Side-chain changes in a minibinder against bacilliredoxin SAOUHSC_01436

The target was the bacilliredoxin SAOUHSC_01436. Its site was a mostly helical surface, bordered by a strand and loops, where nonpolar side chains lay among many acidic ones.

Target sequence: MNAYDAYMKEIAQQMRGELTQNGFTSLETSEAVSEYMNQVNADDTTFVVINSTCGCAAGLARPAAVAVATQNEHRPTNTVTVFAGQDKEATATMREFIQQAPSSPSYALFKGQDLVYFMPREFIEGRDINDIAMDLKDAFDENCK

Starting minibinder, 63 residues: SPPARRSNRFWRPLTPEDRARRRERFRRHPDEWIRFLFRVAEQNGGDPRILRQFFQYLAELAQ

The two are predicted to dock like this:
Amino acid sequence: MNAYDAYMKEIAQQMRGELTQNGFTSLETSEAVSEYMNQVNADDTTFVVINSTCGCAAGLARPAAVAVATQNEHRPTNTVTVFAGQDKEATATMREFIQQAPSSPSYALFKGQDLVYFMPREFIEGRDINDIAMDLKDAFDENCK
Amino acid sequence: SPPARRSNRFWRPLTPEDRARRRERFRRHPDEWIRFLFRVAEQNGGDPRILRQFFQYLAELAQ
């Protein structure tokens, strides 16, 4: 592994940690994604963060996701993440469940295996973090009871 | 409201009606919203940019 690859791996581990230290399960292989998503109960809700190394993930997507997932009264049963660009096969497999145009960072919310909410990068980037958090709160309050 | 509005399947830009509804929810239960939004700001470790956004957002909700 060259110095650039080692540096990028270290940065990615810190970005994973922002989510995993706050209750998110990092799904890092295609098999992990399939096993996780195939075992959820029909009434379970699963919040997915499509993680990214980009600045809007660092400044907006991860902080908003962590805040809402840990602070909201109504919370998803499961909180998971796949890392676009770092864990390419896991991300591709999660996107087969999502069935939306690829976007990172992004959020998905499932009830069972049914997508009930999706927020792509275009609606994260450049926003006030409070608006993002309120949108996620609305999605959780509607779908996570 | 139309059925598409009640479905939060996909994010879309807030309409003036959406913003008015958020203001009304704030007026009815300000402690819930202040506590939630303050926890969002606190989660970000006292970053002055995030704190400024929190106070600006509260001012907008209070209009």

In the starting design, a binder loop carrying F10 and W11 lay against the target strand around F118. Binder helix 1 paired arginines with target D135 and D138, helix 2 covered target Q71, M134 and K137, and helix 3 reached target D128 and D131. Every structure here, like every gain, loss or lack of effect, was estimated by computation rather than measured.

The first round made the change L37->Q in binder helix 2, where leucine rested on target M134. It was computed to be unfavorable. No reliable pose emerged for the variant, but a polar amide was probably a poor partner for methionine.

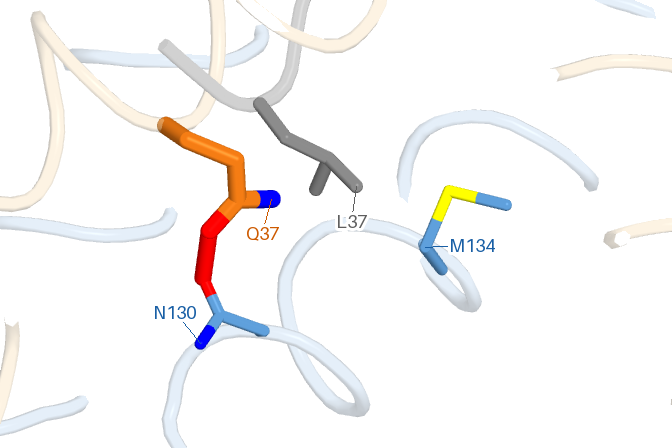
L37->Q near target N130 and M134, with the old side chain gray, the new one orange and target residues blue. Here and below, any dashes link polar atoms that lie close in one sampled model; only those that persist from model to model count as bonds in the text.

Round two tried N8->R in the binder loop, where asparagine only grazed target V116. Affinity was expected to stay about the same, and the change was not kept. Arginine merely brushed target Q100, L115 and V116, apparently too lightly to matter.

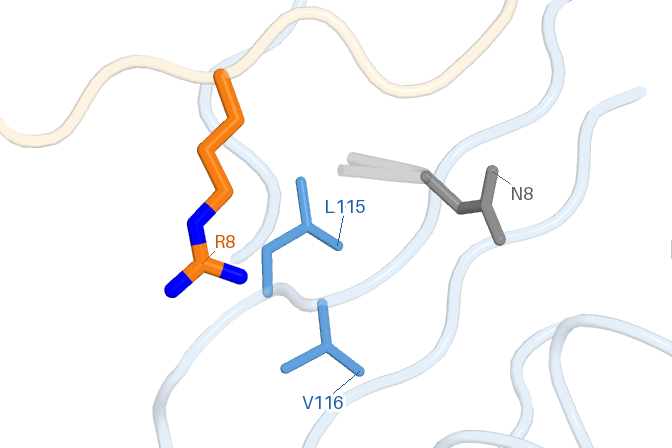
N8->R with target L115 and V116, the old binder laid onto the new pose.

In helix 3, binder Q53 lay against target D128, and round three tested Q53->L. This was expected to reduce affinity. The variant could not be placed with confidence; leucine may have been a poorer neighbor for a carboxylate than polar glutamine.

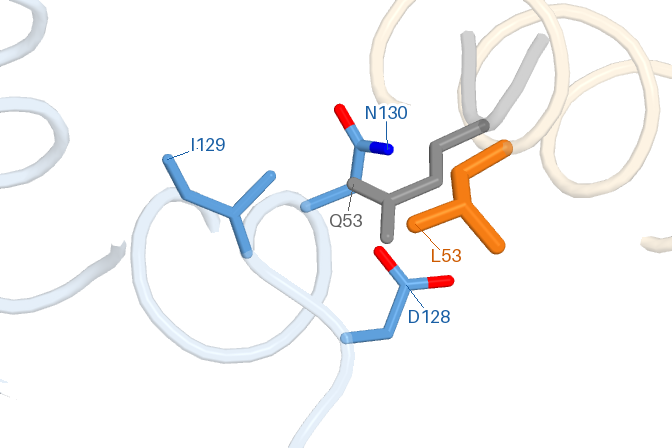
Q53->L beside target D128, I129 and N130.

Round four returned to the binder leucine on target M134 with L37->E. The computed effect was unfavorable. There was no dependable pose to inspect, though burying a charge against methionine would plausibly be costly.

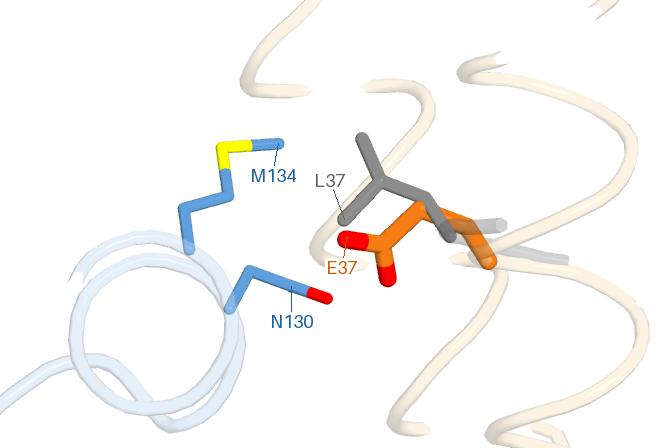
L37->E near target N130 and M134.

In round five, L37->F offered target M134 an aromatic ring in place of the same leucine. It too was expected to reduce affinity, leaving the starting sequence as the working design. The pose was again uncertain, but the three replacements together suggested that this position needed leucine's size and shape as well as its nonpolar character.

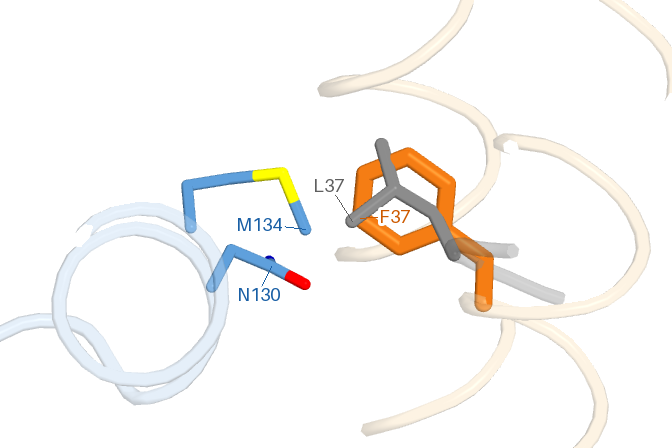
L37->F near target N130 and M134.

Round six made F36->I in helix 2, where the ring touched target V68, Q71, N72, A133 and K137. The change was computed to be strongly favorable and entered the working design. Isoleucine kept target Q71, N72 and K137, exchanging V68 and A133 for A67 and M134. Elsewhere, binder F10 gained target V116 and Y117 and binder R19 formed a salt bridge with target D131, while binder V40 and Q43 lost contacts. The smaller hydrophobic side chain may have let the binder settle more comfortably.

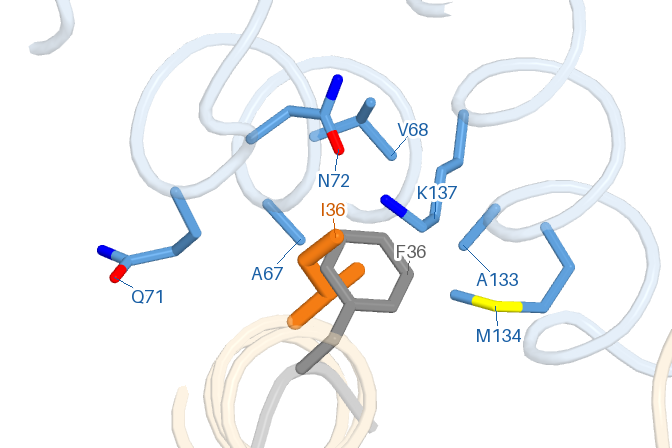
F36->I among target A67, V68, Q71, N72, A133, M134 and K137.

Binder Y57 in helix 3 contacted target D128, N130, D131 and M134 and hydrogen-bonded to D131. Its replacement in round seven, Y57->I, was computed to be neutral and was set aside. Isoleucine retained only N130 and M134, while binder R6 gained a salt bridge with target D114. Either the tyrosine's hydrogen bond was worth little or shifts elsewhere offset its loss.

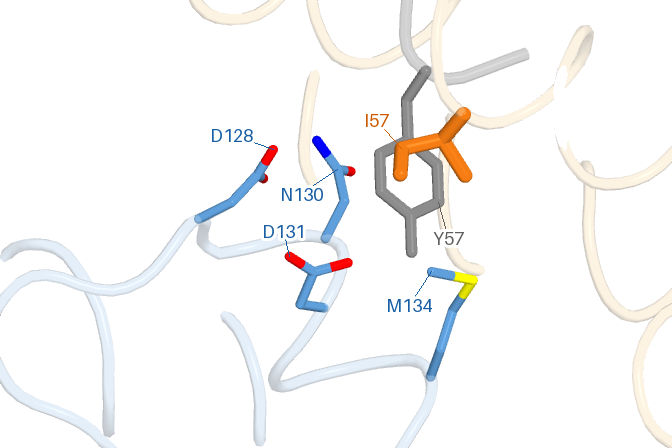
Y57->I with target D128, N130, D131 and M134.

Round eight reversed a charge in helix 2 with R35->E, at a residue that just skimmed target Q71. A reduction in affinity was expected. Glutamate skimmed Q71 too, so local contacts did not explain the result; added negative charge may have suited the acidic site poorly.

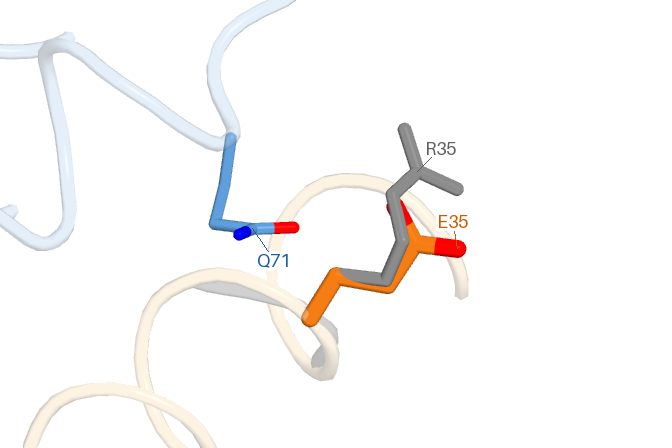
R35->E beside target Q71.

Round nine applied Y57->R to the helix 3 tyrosine lying over target D128, N130, D131 and M134. Expected to enhance affinity, it joined I36 in the working design. Arginine kept those neighbors and formed salt bridges with both aspartates, while binder L61 came onto target M134 and binder R19 and R22 gave up their bridges to target D131. Its long chain probably preserved packing while supplying a complementary charge that tyrosine and isoleucine lacked.

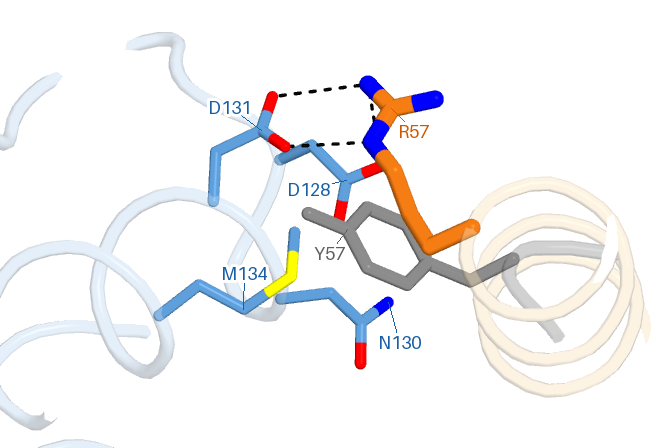
Y57->R with target D128, N130, D131 and M134.

In round ten, R28->E altered a helix 1 residue with no lasting contact to the target. Expected affinity hardly moved, and arginine stayed. Glutamate also made no stable contact, so distance from the target probably made this charge reversal tolerable.

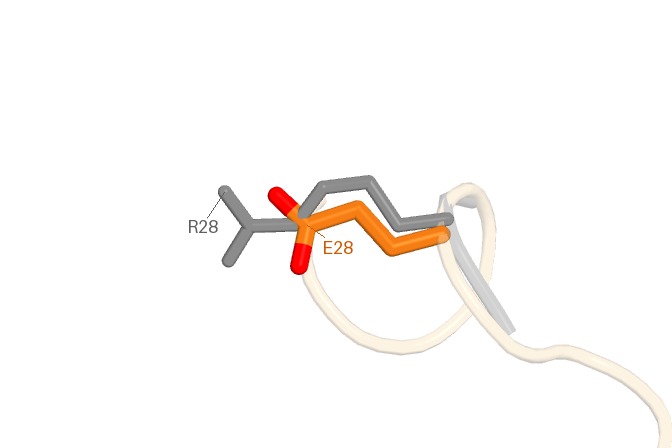
R28->E, with no target residue close enough to be drawn.

Round eleven introduced W33->P in helix 2, where tryptophan lay across target M134 and K137. The change was computed to be strongly unfavorable. Proline still touched both, but binder R57 lost its contact with target M134. Proline offers much less surface and lacks a backbone amide hydrogen, so it may have both thinned the packing and disturbed the helix.

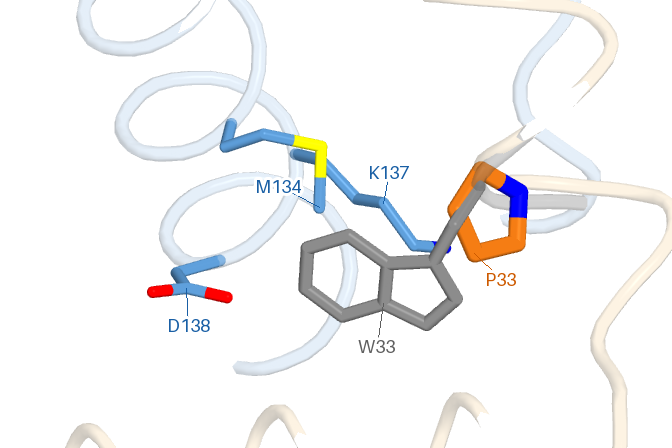
W33->P near target M134, K137 and D138.

Farther along helix 2, binder R39 leaned on target A67 and Q71, and round twelve shortened it with R39->S. The computed effect was neutral, and the change was not carried forward. Serine reached only A67, suggesting that this position's contact with Q71 was dispensable.

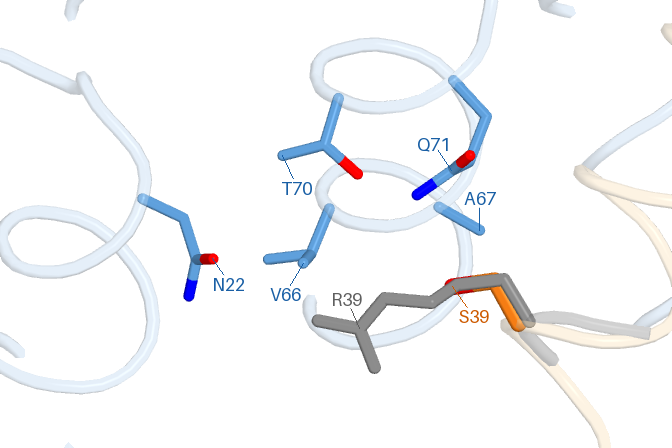
R39->S with target N22, V66, A67, T70 and Q71.

Round thirteen tested I36->E at the helix 2 isoleucine, by then nestled against target Q71, N72 and K137. This was expected to reduce affinity sharply. No trustworthy pose was obtained. Despite its polar neighbors, including a lysine, the position seemed to call for compact nonpolar packing.

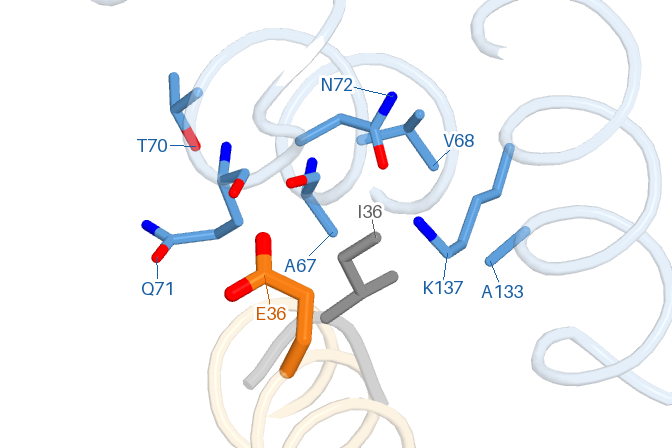
I36->E laid onto the earlier design's pose, with target A67, V68, T70, Q71, N72, A133 and K137.

In round fourteen, L61->K replaced the helix 3 leucine that touched target M134. The computed result was highly unfavorable. Lysine found no steady partner, and binder R57 lost its salt bridge with target D128. Removing a hydrophobic contact probably loosened the hold of helix 3.

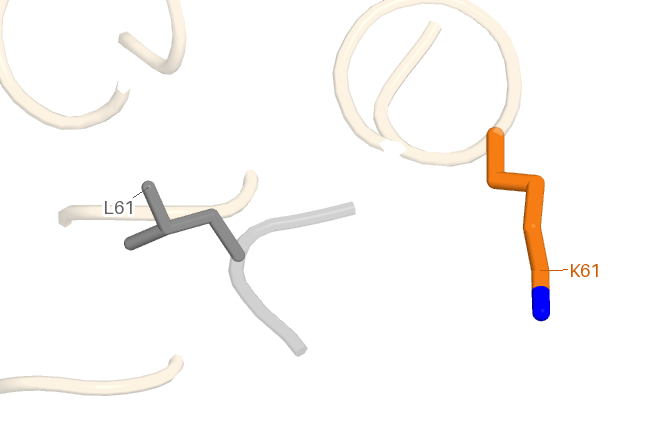
L61->K, the old binder laid onto the new pose, with no target residue close enough to be drawn.

Round fifteen made W11->H in the binder loop, where tryptophan rested on target M119 and F123 and hydrogen-bonded to target D135. Little difference in affinity was expected, so tryptophan remained. Histidine preserved these contacts, adding a hydrogen bond to target Y117 and a backbone one to target F118. These may have compensated for its smaller ring.

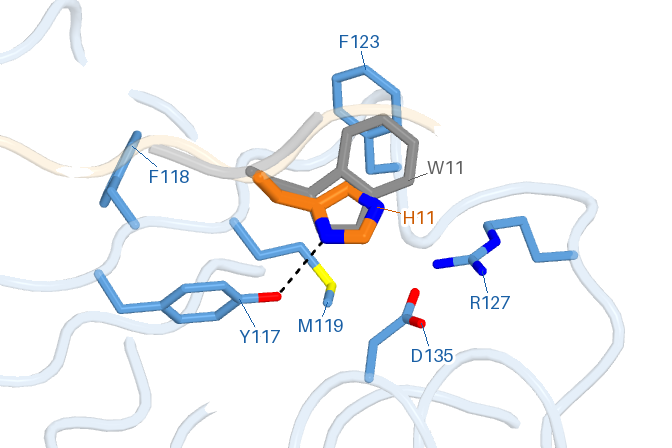
W11->H among target Y117, F118, M119, F123, R127 and D135.

The adjacent binder residue, F10, touched target L115 and F118. Round sixteen's change, F10->H, was computed to be neutral and was not adopted. Histidine instead lay against target Q100 and hydrogen-bonded to it, apparently an even trade of nonpolar for polar contact.

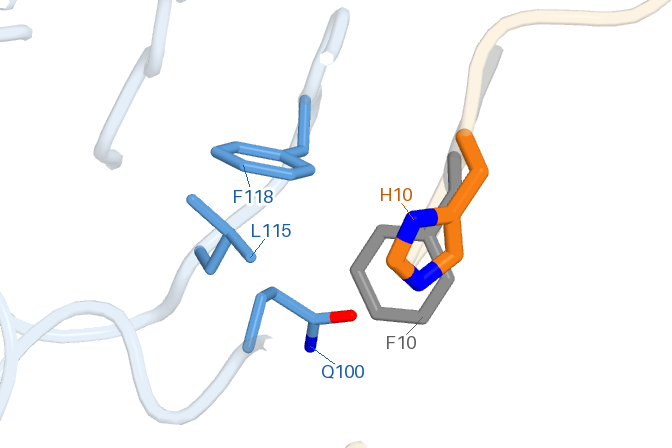
F10->H with target Q100, L115 and F118.

The best design overall carried F36->I and Y57->R. Its interface was predicted with confidence, and the two changes together were expected to enhance affinity greatly over the start.

Final sequence: SPPARRSNRFWRPLTPEDRARRRERFRRHPDEWIRILFRVAEQNGGDPRILRQFFQRLAELAQ

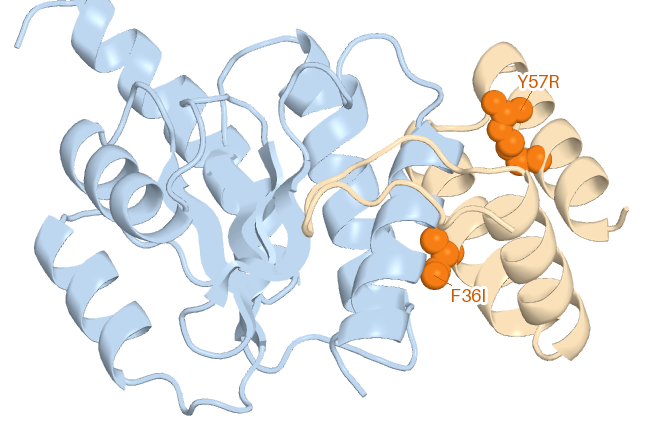
The final complex, with the target pale blue, the binder pale orange and the side chains that differ from the start as orange spheres.

The predictions favored a binder that surrounded target M134 with hydrophobic side chains: tryptophan at binder position 33 and leucines at 37 and 61. They preferred compact, nonpolar isoleucine at binder position 36, against target Q71, N72 and K137, and arginine at binder position 57, facing target D128 and D131, with polar glutamine nearby at binder position 53. Binder R22 and R25 formed further salt bridges to the acidic surface, although neither was varied. Binder positions 8, 28 and 39 tolerated the replacements tried, and 10 and 11 each accepted histidine. The changes to avoid in the binder, by these predictions, were charge at 36, 37 or 61, an amide or aromatic ring at 37, proline at 33, leucine at 53 and glutamate at 35.